# Nanobody substitutions against bacterial thymidylate synthase

Target, bacterial thymidylate synthase: MRATADPQVMIRNVGQESVILDLKTERYLGLNEVGTRMWTAIVGAPSIQSAYDALVAEYEVDPKRLREDMEDLLRRLVEERLIALDPVSERVGNQSA

Starting nanobody (both chains numbered sequentially): QVQLQESGGGLVQPGGSLRLSCAASGLTSSIFAMGWFRQAPGKEREFVAMILWRSGITDYADSVKGRFTISRDNGKNTVYLQMDSLKPEDTAVYYCAASDGFWIFMGGEDLFDSWGQGTQVTVSS

Predicted starting complex, target first:
């Protein structure tokens, strides 16, 4: 699975933290330094798994706890339509059945 | 592991002012956001104001904009709610809340994981 940010969100950095504005709903999402890095990895990586792998390598935290935190954020981001998830390589649009 | 203690509630006449304080103790270096919620009898708890701890970005419920001001003192690990032009509709138990998470939707109650015991504010003539 790969995550893509909704085109109607805007991100603003404030120091090492960030705020995401959803133009559709006018709601704000605040991200501290770790949350900002987590967002950047999620939307910038070629897959969710590679985002997780990068974060585990970067932080001295329990990998299971990091996975849970990332999945919680990801679930909420999808739920609020701030990101969309797409398959990476399991289904290709021109693939014959 | 953050403990919160509110103070400053009381009885005040309409049009008056009160200042609530909320002191945080314990693992306070992890605080990302603090805020105030209120609950009137028979009603659901509702958002009042919040502040992101490091950036100082604030948000307010529409019903209190222009009358209430949230602020913080980083040196004392304390958040304040200055309440001016108080109305009888502001009567409620006011709760301080804190989040140590990586993220928070502004105004979202379910993302605050530490809560004070509450302080009563009564606006009555």
């Amino acid at each position: 699975m790969r995550a893509t940010a909704d085109p109607q969100v805007m991100i603003r950095n404030v120091g090492q933290e960030s705020v995401i504005l959803d133009l559709k709903t006018e709601r704000y999402l605040g991200l501290n330094e770790v949350g900002t890095r987590m967002w950047t990895a999620i939307v910038g990586a070629p897959s969710i798994q590679s985002a997780y792998d990068a974060l585990v390598a970067e932080y001295e935290v329990d990998p299971k706890r990091l996975r849970e935190d990332m999945e919680d954020l990801l679930r909420r981001l999808v739920e609020e339509r701030l990101i969309a998830l797409d398959p990476v390589s399991e289904r290709v649009g021109n693939q014959s059945a | 592991q953050v403990q919160l203690q509110e103070s400053g509630g009381g009885l005040v006449q309409p049009g008056g002012s009160l200042r609530l304080s909320c002191a945080a103790s314990g693992l306070t270096s992890s605080i990302f956001a603090m805020g105030w919620f209120r609950q009137a009898p028979g009603k659901e708890r509702e958002f009042v104001a919040m502040i992101l701890w490091r950036s100082g970005i604030t948000d307010y419920a529409d019903s209190v904009k222009g009358r209430f001001t949230i602020s913080r003192d980083n040196g004392k690990n304390t958040v304040y709610l200055q309440m001016d032009s108080l109305k009888p509709e502001d009567t409620a138990v006011y709760y301080c809340a804190a989040s140590d998470g990586f993220w928070i939707f502004m105004g979202g109650e379910d993302l605050f994981d530490s809560w004070g015991q509450g302080t009563q504010v009564t606006v009555s003539s």

All structures and binding effects described here are predicted by computation, not measured.

## 1. F102H/M106F

The CDR3 substitutions F102H/M106F are predicted to improve binding. H102 keeps the backbone hydrogen bond to target N32 and adds another hydrogen bond to it, while giving up contact with target M38 and D69. F106, like the methionine, lies against target Y28 and pairs with its backbone. Either the added polar bond or the aromatic pairing could explain the gain. This variant becomes the baseline.

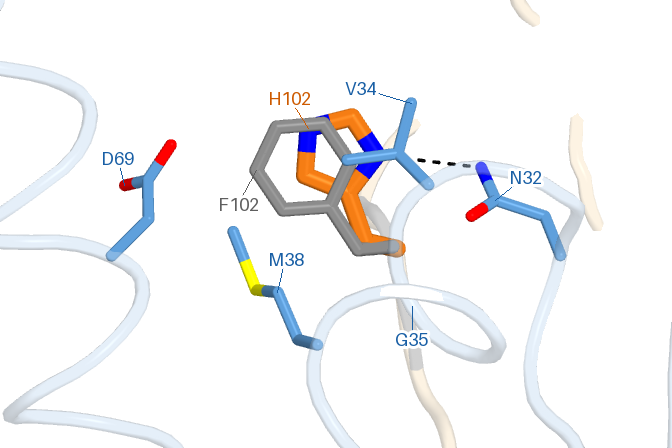
F102H near target N32, V34, M38 and D69, with the old side chain gray, the new one orange and target residues blue. These views use one predicted model apiece and draw its polar contacts as dashes; the text goes by what most predictions agree on, which may be fewer bonds.

## 2. F32T/H102Q/W103Y

F32T/H102Q/W103Y ranks far below the baseline. In CDR1, F32 covers target G30, L31 and N32, whereas the small threonine only grazes N32. Q102 and Y103 add hydrogen bonds to target D69 and D72 respectively, but binder G101 loses its bond to target N32. The new polar contacts apparently cannot offset these losses.

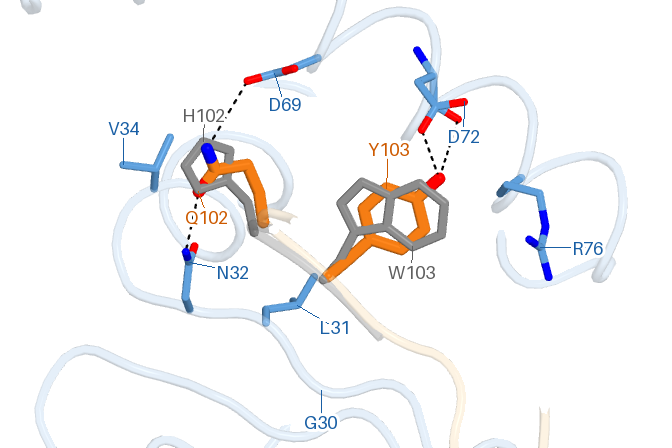
H102Q and W103Y near target N32, V34, D69, D72 and R76.

## 3. R54N/W103M

R54N/W103M is predicted to be strongly deleterious. In CDR2, N54 hydrogen-bonds to target E17, which the arginine rested against. M103 meets the same target residues as the tryptophan: L29, L73 and R76. The contacts do not explain the drop, though losing a positive charge near E17 or exchanging a rigid ring for a flexible chain might contribute.

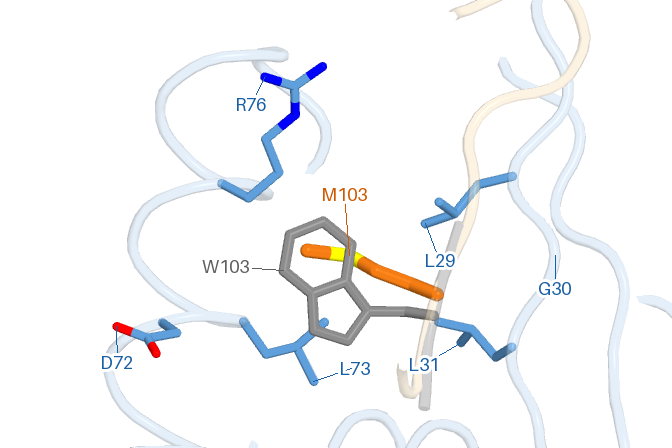
W103M among target L29, L31, L73 and R76.

## 4. L52A/F105M

With L52A/F105M, predicted binding is severely impaired. In CDR2, alanine loses the leucine's faint contact with target V19 and G30. In CDR3, M105 keeps target L29 and E80 and reaches R27, but no longer touches R76 or L82. Binder F106 gains contact with target L29 and G30. The phenyl ring may fill its site better than methionine, although L52 could also support the binder's own loops.

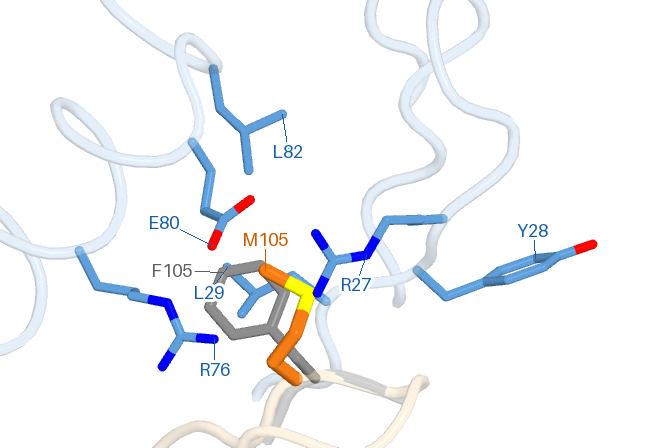
F105M beside target R27, L29, R76, E80 and L82.

## 5. S55K/H102Q

S55K/H102Q is inferior to the baseline by the score. K55 in CDR2 leans on target V14, which serine only brushed, but forms no salt bridge with nearby E17. Q102 reproduces the histidine's contacts with target N32 and V34. Binder G101 again loses its hydrogen bond to target N32, as in the earlier Q102 variant, so glutamine may disturb the neighboring backbone.

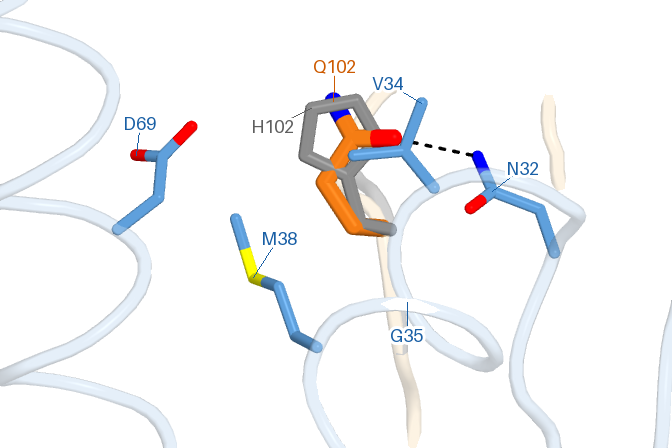
H102Q beside target N32, V34 and D69.

## 6. I57V/W103L

I57V/W103L is predicted to be neutral, so the baseline stays. V57 in CDR2 retains contact with target V14. L103 keeps target L29 and exchanges L73 and R76 for L31. Smaller shifts go both ways: binder S55 gains a hydrogen bond to target E17, while binder R54 loses contact with it. Tryptophan appears dispensable at 103, with leucine's branched hydrocarbon suiting this leucine-rich patch.

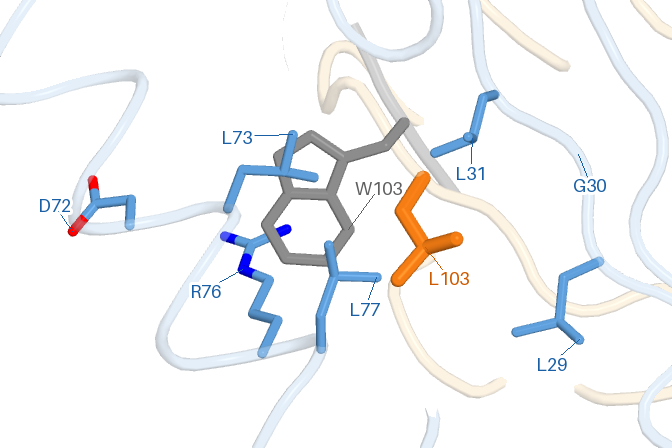
W103L among target L29, L31, L73 and R76.

## 7. H102V/I104V

The CDR3 pair H102V/I104V is predicted to be harmful. V102 keeps the backbone bond to target N32 and adds contact with G35 and D69, but its side chain cannot hydrogen-bond. V104 preserves the isoleucine's backbone bond to target G30. The missing polar contact is a plausible cost, though the smaller residue at 104 may also matter.

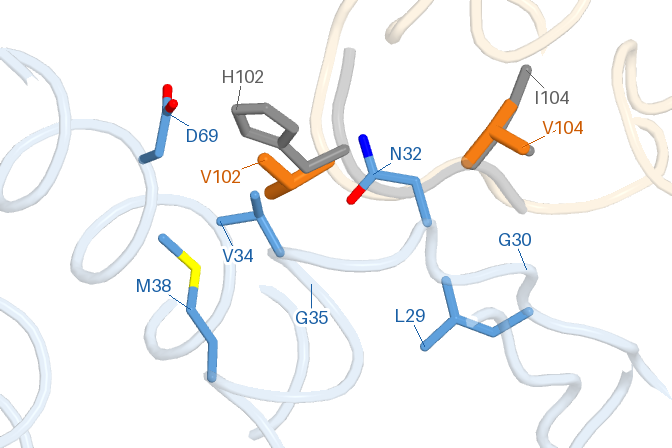
H102V and I104V along target G30, N32, V34, G35 and D69.

## 8. L52N/S55R/H102T

L52N/S55R/H102T ranks much lower, and the complex cannot be modelled reliably. The variant makes position 52 polar, adds a long cation near target V14 and E17, and removes the histidine that bonds to target N32. Without trustworthy new contacts, the cause remains open.

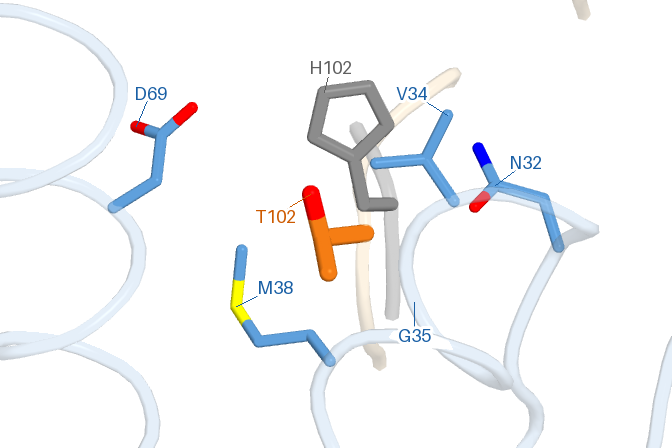
H102T with target N32, V34 and D69.

## 9. I57E/F105Y/F106R

A large loss of binding is predicted for I57E/F105Y/F106R. E57 trades target V14 for V19 and a salt bridge with R12, but Y105 loses target R76 and L82. R106 gives up both the packing and the backbone bond with target Y28, and sits close to positively charged R27. Binder G101 also loses its bond to target N32. Repulsion and broken backbone pairing probably outweigh the new salt bridge.

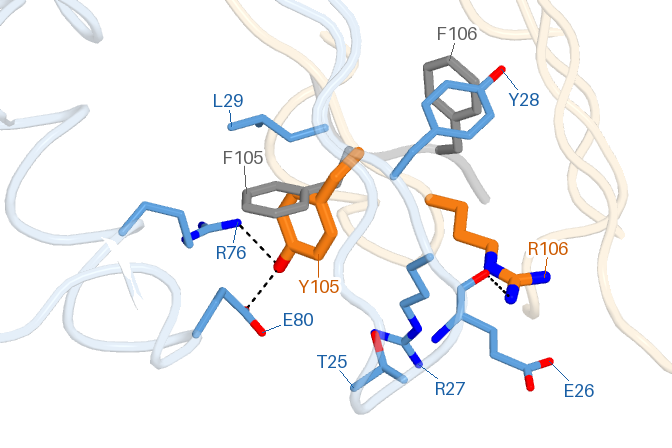
F105Y and F106R near target R27, Y28, L29, R76 and E80.

## 10. F32N/W103Y

F32N/W103Y is predicted to impair binding sharply. The asparagine touches only target N32, leaving the G30 and L31 surface that phenylalanine covered. Y103 keeps the tryptophan's contacts with target L29, L73 and R76. This echoes variant 2 and suggests that binder position 32 needs a large ring, but both variants also carry W103Y, so the effects cannot be separated.

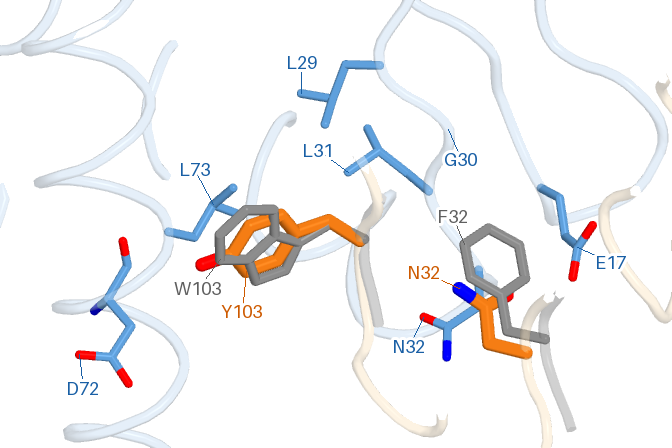
F32N and W103Y near target E17, L29, G30, L31, N32 and L73.

## 11. S55T/I57V/L111D

S55T/I57V/L111D is superior by the score and becomes the baseline. With its extra methyl group, T55 settles against target V14 and E17, which serine only brushed. V57 shifts from target V14 to V19. In CDR3, D111 replaces a marginal leucine contact with a salt bridge to target R76, while binder D110 loses its own. Because that bridge is handed over, the gain may come from better placement of the charge or a closer CDR2 fit.

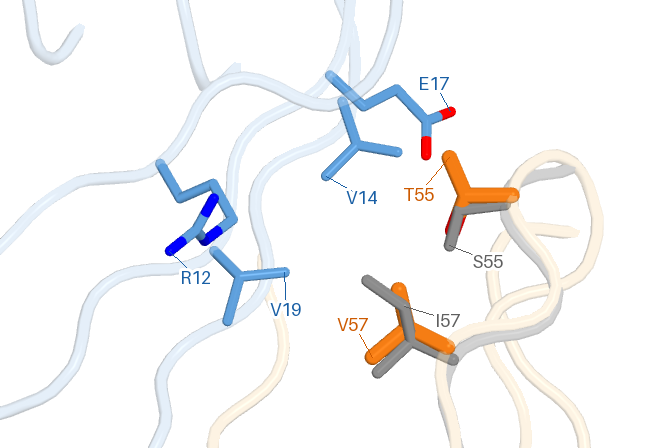
S55T and I57V against target V14, E17 and V19.

## 12. H102N/I104T

H102N/I104T ranks lower than the new baseline. N102 retains the hydrogen bonds to target N32 but lacks the contact with D69 that histidine makes in this background. T104 keeps the backbone bond to target G30. Preserving the hydrogen bonds is not enough here, perhaps because asparagine is too short or threonine too polar.

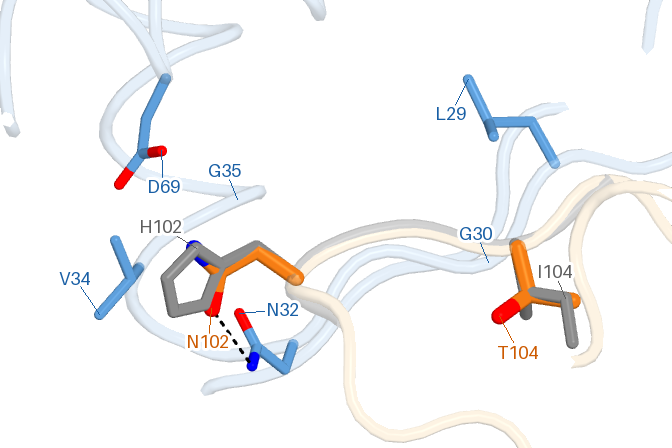
H102N and I104T along target G30, N32, V34 and D69.

## 13. F32W/R54H/F106Q

F32W/R54H/F106Q is predicted to be deleterious. W32 still covers target G30, L31 and N32 but loses E17, which H54 now contacts more fully than arginine did. Q106 stays against target Y28 and adds hydrogen bonds with R27 and Y28, while binder M50 and D59 also reach Y28. The contacts alone do not account for the decline. It is milder than in the variants with small residues at binder position 32, consistent with a ring being useful there.

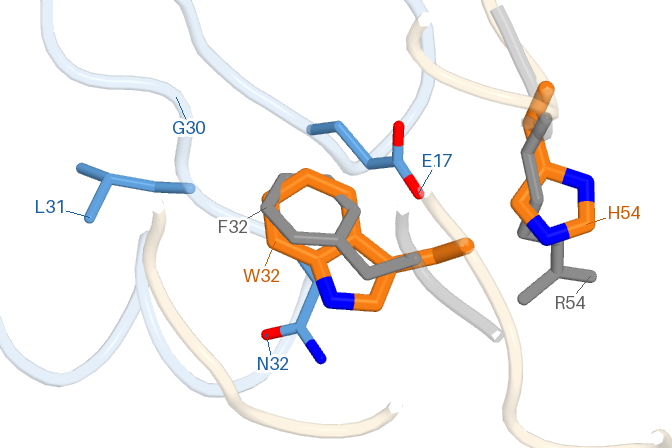
F32W and R54H near target E17, G30, L31 and N32.

## 14. H102P/I104V/G108D

H102P/I104V/G108D is predicted to be harmless but no better, and is not carried forward. P102 keeps the backbone bond to target N32, presumably through its carbonyl, and still touches D69, but loses the extra hydrogen bond and the packing against N32 and V34. V104 remains bonded to target G30. In CDR3, D108 forms a salt bridge with target R76 where glycine had no stable contact, which may compensate for losing histidine.

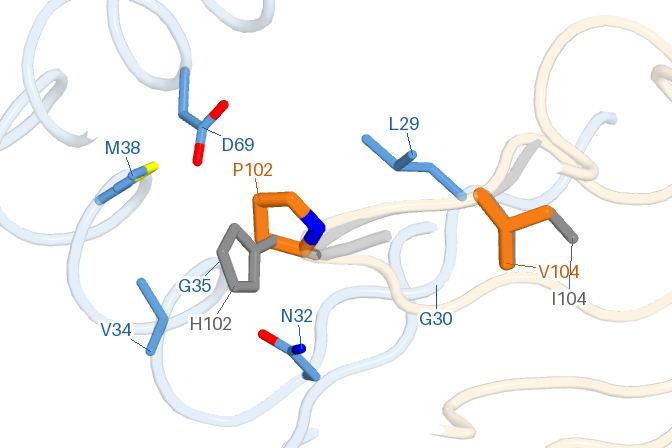
H102P and I104V along target G30, N32, V34 and D69.

## 15. F32L/T55R

F32L/T55R is predicted to be very harmful. L32 touches only target N32, losing E17, G30 and L31. R55 keeps target V14 but loses E17, which instead forms a salt bridge with binder R54. Hydrophobicity alone seems insufficient at binder position 32, although the arginine may share responsibility, since every variant with a long cation at 55 has ranked lower.

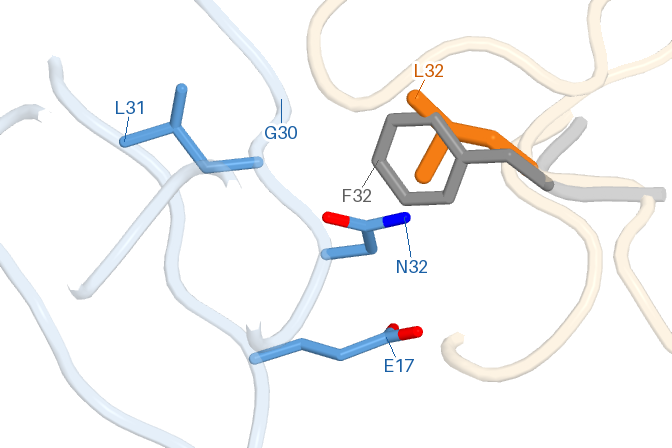
F32L beside target E17, G30, L31 and N32.

## 16. G101R/I104P

The CDR3 pair G101R/I104P is far inferior by the score and yields no dependable binding arrangement. In the baseline, both positions bind through their backbones, G101 to target N32 and I104 to target G30. Proline has no amide hydrogen to donate, and arginine adds bulk where glycine had none. Either could plausibly disrupt the loop's fit.

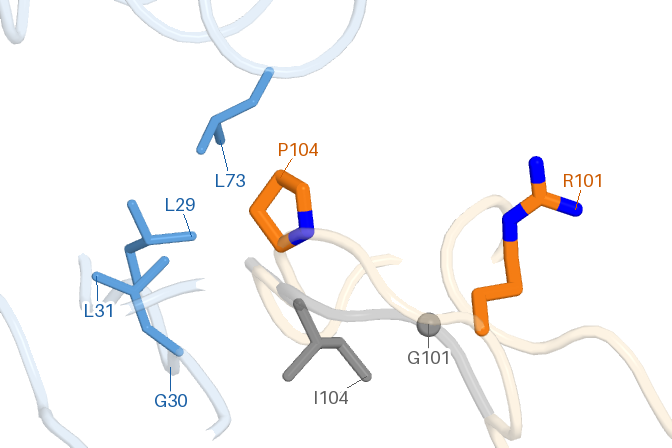
G101R and I104P, with the variant laid onto the baseline's pose, near target L29, G30, L31 and L73.

## 17. W103L/G108D

W103L/G108D is predicted to be beneficial and becomes the baseline. The tryptophan here touches target L29, D72 and L73, whereas L103 leaves D72 and nestles among L29, L31, L73, R76 and L77. D108 adds salt bridges to target R27 and R76 where glycine made no lasting contact. Binder F105 exchanges target L82 for R27, and binder F106 reaches target L29. Both substitutions appeared earlier in neutral variants with other partners, so the gain may reflect hydrophobic fit and charge pairing together.

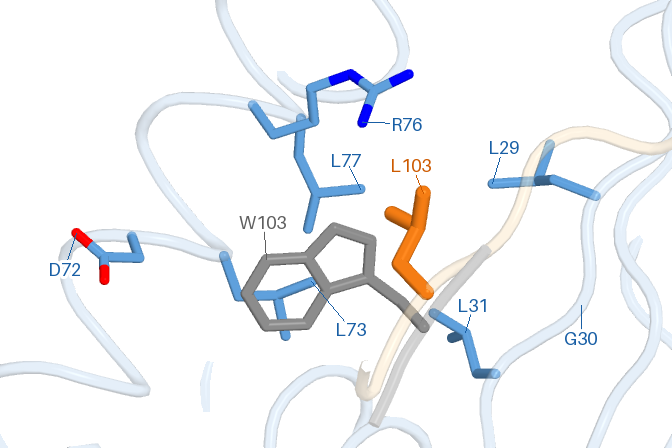
W103L among target L29, L31, L73, R76 and L77.

## 18. I104P/D108S

I104P/D108S is predicted to be highly deleterious, and the nanobody shifts on the target. P104 loses the backbone bond to target G30 and lies against G35 and L73 instead. Binder H102 loses its hydrogen bonds to target N32. S108 only skims target R76, with no salt bridge to it or R27. As in variant 16, proline likely breaks the backbone pairing, here alongside a loss of charge.

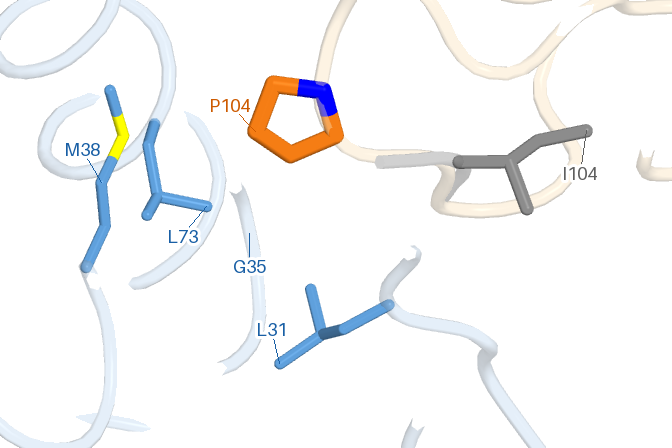
I104P, with the old binder laid onto the new pose, near target L31, G35, M38 and L73.

## What the predictions favor

The best design is variant 17, which carries S55T/I57V/F102H/W103L/M106F/G108D/L111D. It ranks far above the starting nanobody, and its interface is modelled with confidence.

Final sequence: QVQLQESGGGLVQPGGSLRLSCAASGLTSSIFAMGWFRQAPGKEREFVAMILWRTGVTDYADSVKGRFTISRDNGKNTVYLQMDSLKPEDTAVYYCAASDGHLIFFGDEDDFDSWGQGTQVTVSS

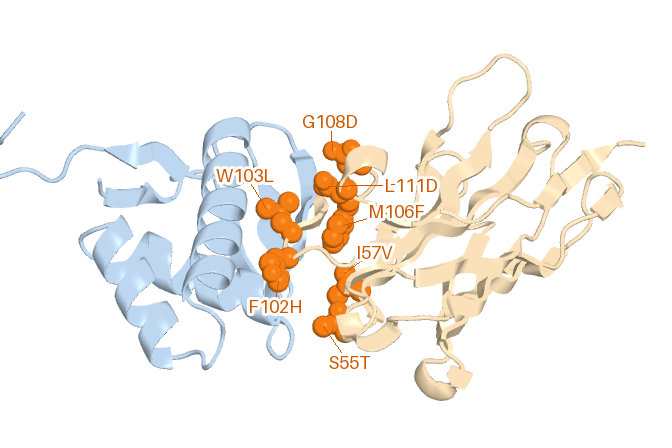
The final complex, with the target pale blue, the binder pale orange and side chains that differ from the start as orange spheres.

The predictions favor a CDR3 that pairs its backbone with the target's, joining binder positions 102, 104 and 106 to target N32, G30 and Y28, with G101 also bonding to N32. The preferred side chains are histidine at 102 for polar contact with target N32 and D69, leucine at 103 for the leucine-rich patch, and isoleucine at 104. Phenylalanines at 105 and 106 cover the target's R27 to L29 stretch, and aspartates at 108 and 111 complement the basic patch formed by target R27 and R76.

Outside CDR3, the models favor phenylalanine at binder position 32, spanning target E17 and G30 to N32. Compact threonine and valine at 55 and 57 suit target V14, E17 and V19.

The predictions argue against proline at 104, smaller side chains at 32, long cations at 55, a positive charge at 106 and replacing F105. Every variant changes several residues, so these preferences are inferred from combinations, and none is established for a single substitution.